# Shaping a minibinder's interface with a Bythopirellula response regulatory protein

The target is a response regulatory domain-containing protein from Bythopirellula, possibly a single domain of it.

Target sequence: MEFVSTQSIRRRSKQPEKQSNVPVGSLVLPSMLHCLMLTWSDERAGLLRNAAESESWRSTVNRDVQEYLRNLFRLRVPLTLIDLPCLKSNSYVGIQQAASHASELGSSQVIICGNDNHREEEIWARGLGVWAYLPGDRGPAGLEFVFGDARQALAKSAMTYVELEAYH

Starting minibinder, 80 residues long: NEEKKKFFKFLINLYKKGNKEKKYYIMILIQEFIFNISDDDFDDEKDKEEFLKEVEEVLKDYDKLEDEVYDKNEKILLKL

Predicted structure:
Amino acid sequence: MEFVSTQSIRRRSKQPEKQSNVPVGSLVLPSMLHCLMLTWSDERAGLLRNAAESESWRSTVNRDVQEYLRNLFRLRVPLTLIDLPCLKSNSYVGIQQAASHASELGSSQVIICGNDNHREEEIWARGLGVWAYLPGDRGPAGLEFVFGDARQALAKSAMTYVELEAYH
Amino acid sequence: NEEKKKFFKFLINLYKKGNKEKKYYIMILIQEFIFNISDDDFDDEKDKEEFLKEVEEVLKDYDKLEDEVYDKNEKILLKL
Repeated sequence: MEFVSTQSIRRRSKQPEKQSNVPVGSLVLPSMLHCLMLTWSDERAGLLRNAAESESWRSTVNRDVQEYLRNLFRLRVPLTLIDLPCLKSNSYVGIQQAASHASELGSSQVIICGNDNHREEEIWARGLGVWAYLPGDRGPAGLEFVFGDARQALAKSAMTYVELEAYH
Repeated sequence: NEEKKKFFKFLINLYKKGNKEKKYYIMILIQEFIFNISDDDFDDEKDKEEFLKEVEEVLKDYDKLEDEVYDKNEKILLKL
């Protein structure tokens, strides 16, 4: 078992023979980081969930914009991802607005997965100041890299915050 | 290994004493520490079990840090 998701520590206890407790098998370290995602495709949801979990992110994937927004404002998540549908989708504007709300709230790093070769979309996304705009179809390795990068970027920001607070 | 253990204990104690805002940022640091730790960082199985127990406690506590939902933001959202 490897730590690419939660597995850098791989040891397991055999059942103790003298105790009433029974440690069972090896424990996978639970992730304490949560990514909230909005997408319109079951296939995309699976791909995004797998990539996030491979990099030690818990994920919640919403298909409904209203439920996503409720979760966005109810939960304090460090990372959120908006997966835009094709431009012709009836849902495009609603999902685009969800990304704008996430950016305005400012409590999360925002990733926008967008369409390839759509200049207006890219200009819009960059104007929001999101943490990352990812046009086009990315393979699992590319998505895994982004989730790993996000974890590290957040750790750097968190260290700065903690250092400032510790000196008070 | 002793320096890593001291740093981890420092983070755990800081987490437990922190308010919700501090716990949020300290949790991010604890997760990064966990991601970078390996079996070689532990002296024995008991050392690892104690580490895992402390991690589980932090995870349970963090899972209970749910909604400090901004009531104002939630009301605005529900109108959308």

In the starting model, the binder's second helix lies against a helical stretch of the target, where Leu154, Ala155, Ala158, Met159 and Val162 form a nonpolar surface beside the charged Arg151. The binder's second and third helices both meet a target loop spanning Leu29 to Met32, and the third also reaches a patch around target Phe73.

Every structure here, and every gain, loss or lack of change in binding, is a computational estimate rather than a measurement. Each variant is built from and compared with the working design, the best one up to that point.

## Contacts with target Arg151 and Phe73

E32Y+N73V is predicted to bind far more weakly than the starting design. Binder Glu32, on the second helix, forms a salt bridge with target Arg151 and touches Ala155, while binder Asn73, on the third, rests against target Phe73. The variant cannot be placed reliably on the target, so its contacts are unknown. Losing the charge pair is a plausible cause, but the valine may also contribute.

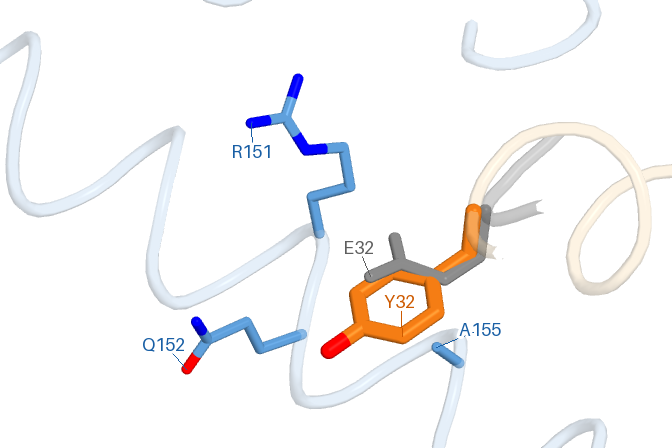
E32Y beside target Arg151, Gln152 and Ala155, with the old side chain in gray, the new one in orange and target residues in blue. In every panel, a dashed line is a polar contact in that particular model; a bond that most other predictions lack is treated as absent in the text.

With L77H, predicted binding is weaker. Binder Leu77, late in the third helix, nestles against target Leu69, Arg70 and Phe73. Histidine is more polar and probably suits this largely greasy contact less well, although the variant's model is too uncertain to show it.

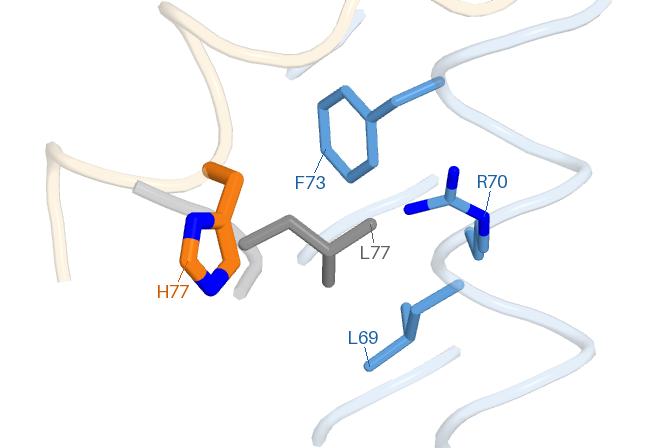
L77H near target Leu69, Arg70 and Phe73, with the variant laid onto the earlier design's pose.

I34H+F35V+L77F is predicted to bind more weakly. Besides altering binder Leu77, it changes the second helix at Ile34, which touches target Leu29, and at Phe35, which lies against target Ser56 and Arg151. No dependable arrangement emerges, so the effects of added polarity at 34, lost bulk at 35 and extra bulk at 77 cannot be separated.

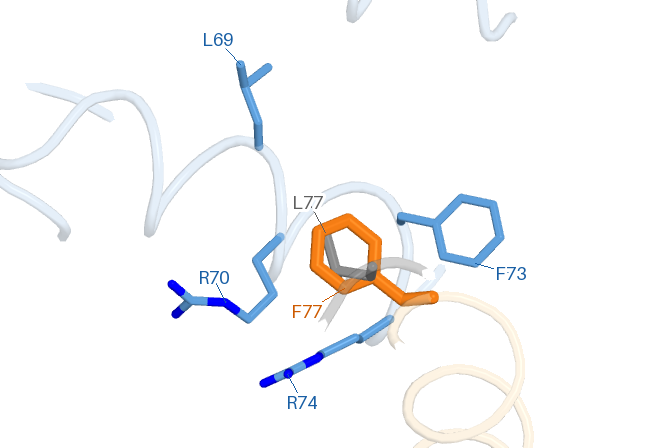
L77F with target Leu69, Arg70, Phe73 and Arg74.

## Along the binder's second helix

For I28Y+L77Y, predicted binding is weaker. Binder Ile28 sits mid-helix against target Leu154 and Ala158, and binder Leu77 covers the target's Phe73 patch. Both aliphatic side chains become larger rings with polar tips. These may fit poorly, but the modelling does not settle where they lie.

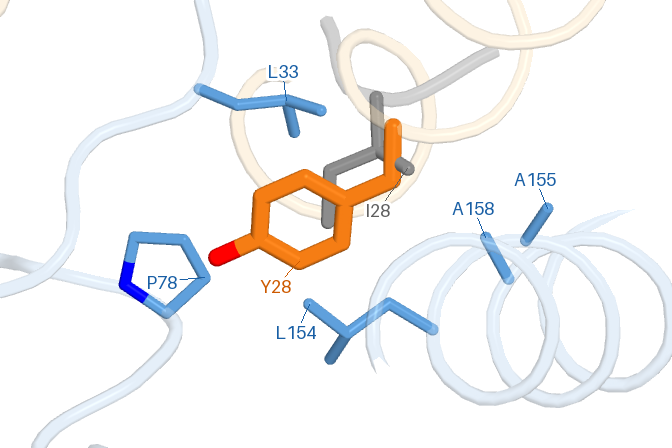
I28Y among target Leu33, Pro78, Leu154, Ala155 and Ala158.

L29Y+E49M+L77E is predicted to bind much more weakly. Binder Leu29 fits against target Ala155, Ala158, Met159 and Val162, whereas binder Glu49, on the third helix, has no steady partner. The new contacts are uncertain. Tyrosine could crowd the target helix, and glutamate at 77 would bring a charge against target Leu69 and Phe73.

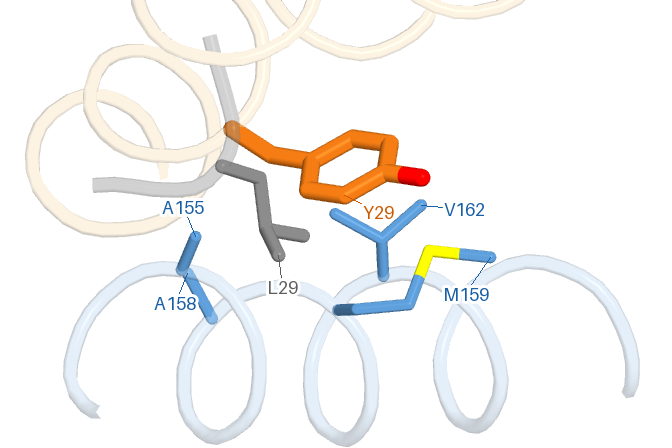
L29Y facing target Ala155, Ala158, Met159 and Val162.

I28R+D39E makes predicted binding far weaker. Binder Asp39 lies in a loop without lasting target contact, and glutamate preserves its charge. Suspicion therefore falls on binder position 28, where arginine would put a long, charged side chain against nonpolar target Leu154 and Ala158. With paired substitutions and no trustworthy pose, this remains an inference.

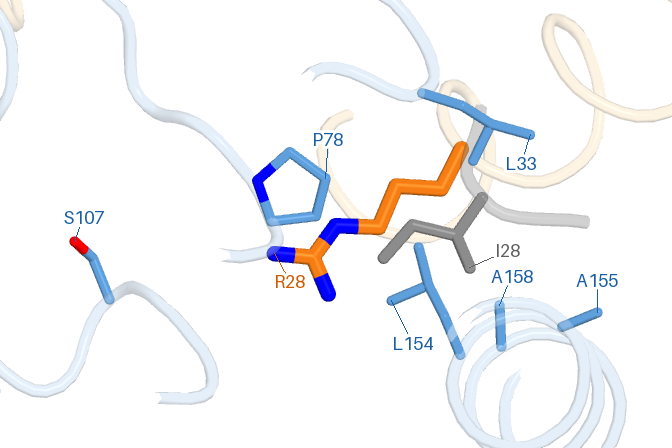
I28R with target Leu33, Pro78, Ser107, Leu154, Ala155 and Ala158.

I28Y alone is predicted to bind far more weakly. The binder loses its well-defined placement, suggesting that the space beside target Leu154 and Ala158 accommodates isoleucine but not a bulky ring. The loss is larger than with I28Y+L77Y, a difference the contacts do not explain.

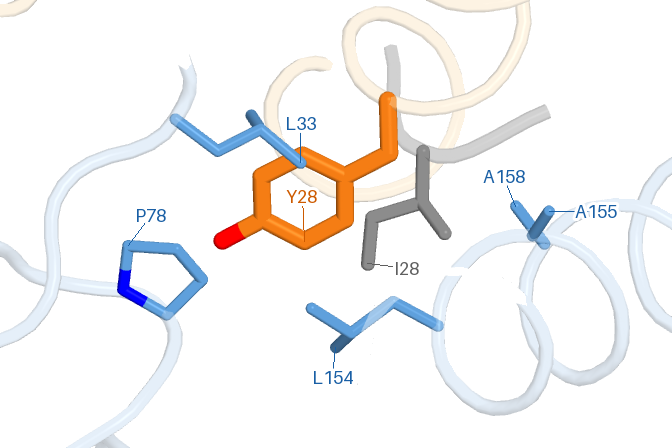
The single substitution I28Y beside target Leu33, Pro78, Leu154, Ala155 and Ala158.

Predicted binding is much weaker for E21D+I34E. Binder Glu21 forms a salt bridge with target Arg76, and aspartate keeps the charge with a shorter reach. At binder position 34, a carboxylate replaces the hydrocarbon lying against target Leu29. Either could be costly, and the unresolved complex cannot distinguish them.

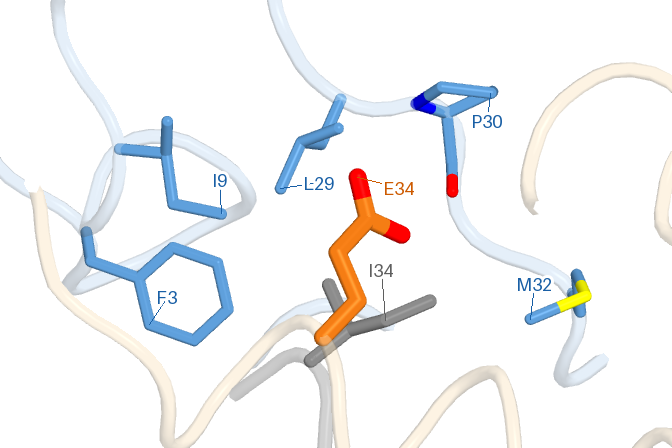
I34E near target Phe3, Ile9, Leu29, Pro30 and Met32, with the variant overlaid on the earlier design's pose.

E32L+L52M+E56S is predicted to bind far more weakly. On the binder's third helix, Leu52 touches target Leu29, while binder Glu56 makes no consistent contact. The variant's position is unclear, but leucine at 32 cannot form a salt bridge with target Arg151. Both variants that remove this charge fare badly, which suggests it matters, though neither isolates it.

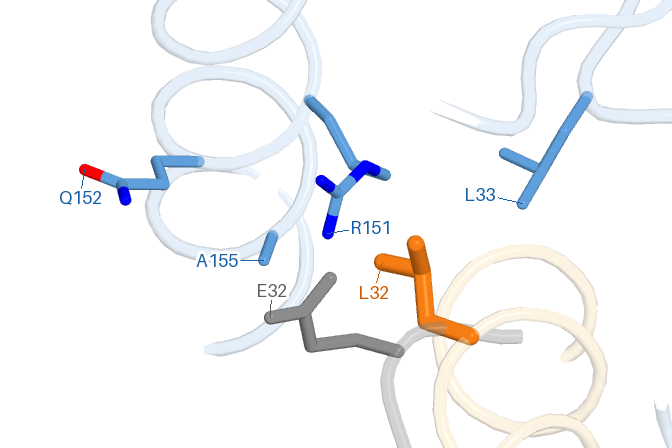
E32L with target Leu33, Arg151, Gln152 and Ala155.

With I26F, predicted binding is far weaker. Binder Ile26 only grazes target Val162, and the variant has no reliable placement, so contacts offer little explanation. The larger ring might disturb packing among the binder's own helices. None of the substitutions so far is kept.

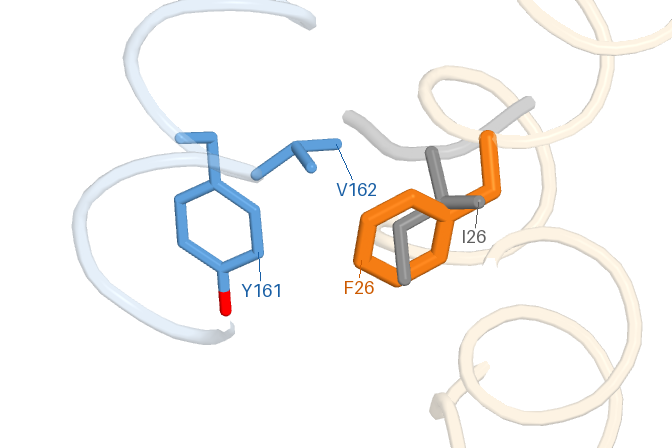
I26F near target Tyr161 and Val162.

## The target loop from Leu29 to Met32

V55I+L59H is predicted to bind far more tightly and becomes the working design. Both positions lie on the binder's third helix. Val55 only brushes target Leu29, whereas the larger isoleucine settles against it. Binder His59 retains leucine's contacts with target Pro30 and Met32, reaches target Leu29, and forms a hydrogen bond to the Pro30 backbone. Loops often leave backbone groups unpaired, which may favor a side chain that can both pack and hydrogen bond.

The binder also shifts. Its Glu66 gains a hydrogen bond to target His34 and its Asn73 meets target Leu105, while its Leu52 leaves target Leu29. Neither substitution can take the credit alone.

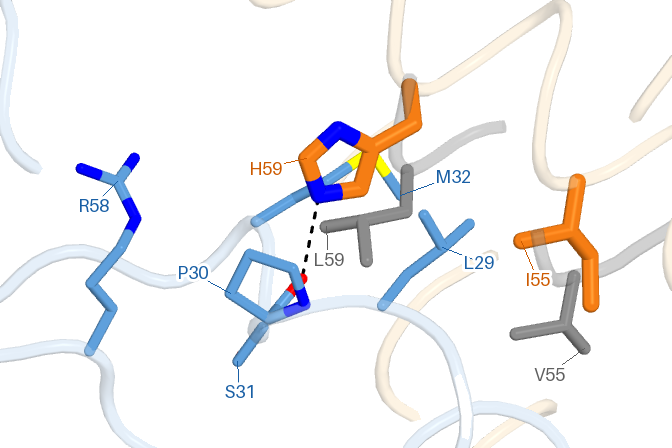
V55I+L59H against target Leu29, Pro30, Ser31, Met32 and Arg58.

## Around target Ala158

I28V+L77N is predicted to bind more weakly than the new working design and is set aside. Binder Val28 keeps isoleucine's contacts with target Leu154 and Ala158 but trades Leu33 for Ala155. Binder Asn77 has no steady contact where leucine touched target Phe73. As the pose moves, binder Tyr62 meets target Met32 and binder Asn73 leaves target Leu105. Reduced nonpolar packing at either substituted position could account for the decline.

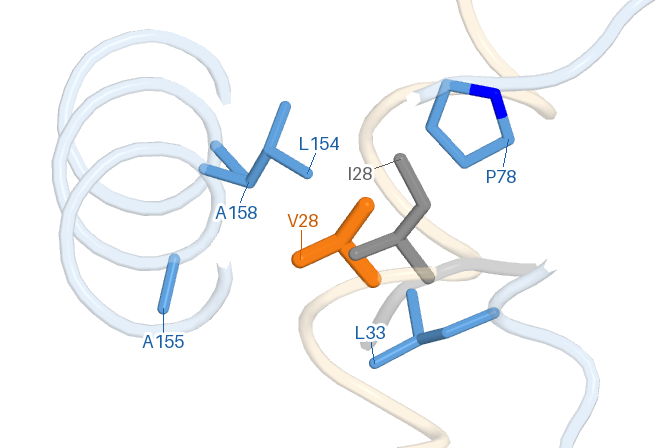
I28V among target Leu33, Pro78, Leu154, Ala155 and Ala158.

Y25Q gives stronger predicted binding and is carried forward. On the binder's second helix, Tyr25 lies against target Ala158 and Tyr161, while glutamine touches only Tyr161. The binder resettles, bringing its Ile28, Gln31 and Phe35 against target Ala155, Met32 and Val22, respectively. Binder Tyr24, Met27 and Val58 in turn lose target Pro78, Leu33 and Met32. A slimmer, flexible side chain may let the helix seat better, so the benefit could arise away from the substitution itself.

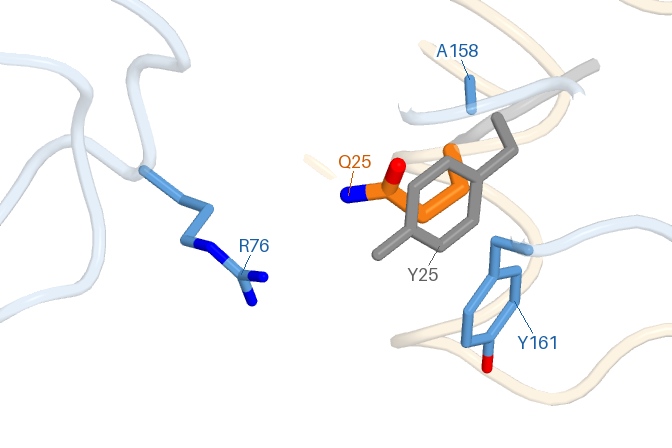
Y25Q with target Arg76, Ala158 and Tyr161.

## The flanks of the interface

K22L+F35V+Y62F is predicted to bind more tightly, and all three substitutions join the working design. Early in the binder's second helix, Leu22 keeps lysine's contact with target Tyr161 and adds Glu165; leucine plausibly suits the aromatic neighbour. Binder Val35 retains target Arg151 but gives up Val22 and Ser56. On the third helix, binder Phe62 only skims target Met32, which tyrosine rested against.

In the adjusted pose, binder Gln25 reaches target Ala158 and binder Ile28 meets target Leu33. Binder Leu14, Ile34 and Ile37 lose target Val162, Val22 and Val24, respectively, and binder Lys20 approaches the like-charged target Arg76. These mixed changes identify no single cause. F35V also appeared in I34H+F35V+L77F, so a combination's outcome is no verdict on each member.

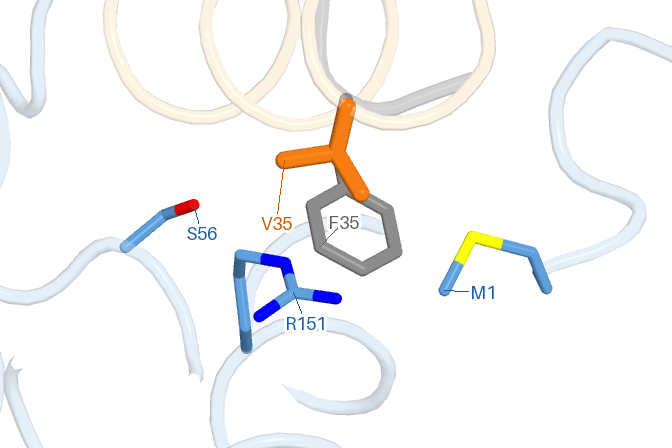
F35V near target Met1, Ser56 and Arg151, with the old binder laid onto the new pose.

I76K leaves predicted binding essentially unchanged and is not adopted. Isoleucine and lysine at this third-helix binder position both touch target Phe73, probably because lysine's hydrocarbon stem can stand in for a nonpolar side chain. Elsewhere, binder Leu22 loses contact with target Glu165.

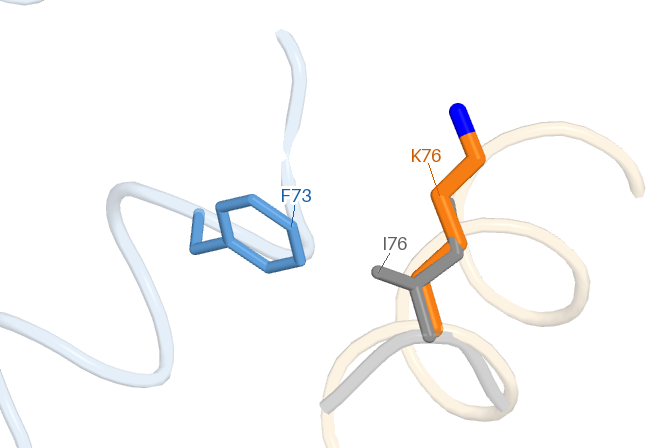
I76K beside target Phe73.

## The interface as a whole

The best design carries K22L+Y25Q+F35V+V55I+L59H+Y62F. It is predicted to bind far more tightly than the starting design, and its interface is modelled with confidence.

Final sequence: NEEKKKFFKFLINLYKKGNKELKYQIMILIQEFIVNISDDDFDDEKDKEEFLKEIEEVHKDFDKLEDEVYDKNEKILLKL

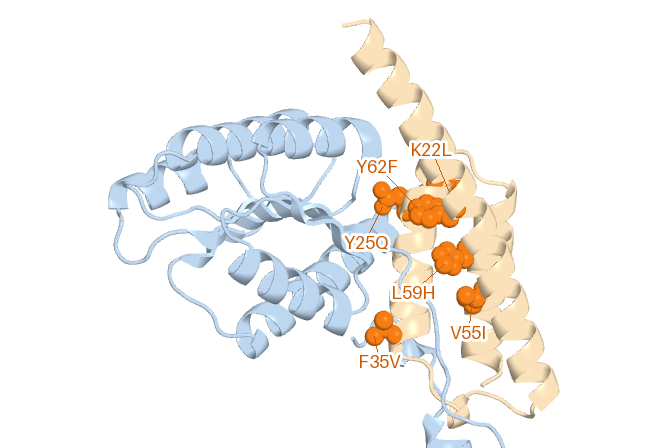
The final complex, with the target in pale blue, the binder in pale orange and side chains that differ from the start as orange spheres.

The predictions favor medium-sized aliphatic side chains at the centre of the interface, with binder Ile28 and Leu29 against the target surface from Leu154 to Val162. Acidic residues flank them, binder Glu32 pairing with target Arg151 and binder Glu21 with target Arg76. Glutamine is preferred to tyrosine at binder position 25, while binder Leu22, Val35 and Phe62 are supported only as a set.

At the target's Leu29 to Met32 loop, the models favor nonpolar packing from binder Met27, Ile34, Phe51 and Ile55, together with binder Gln31 and His59. In the final model, Gln31 supplies the backbone hydrogen bonds, while His59 simply rests on target Pro30 and Met32. Farther along the third helix, binder Glu66 and Glu74 pair with target Arg58 and Arg74. Binder Leu77 covers target Phe73, and neighbouring binder position 76 accepts isoleucine or lysine.

The predictions most directly disfavor tyrosine at binder position 28, phenylalanine at 26 and histidine at 77. Combined substitutions also argue, less certainly, against removing the charge at 32, enlarging 29, or placing charges at 28, 34 or 77.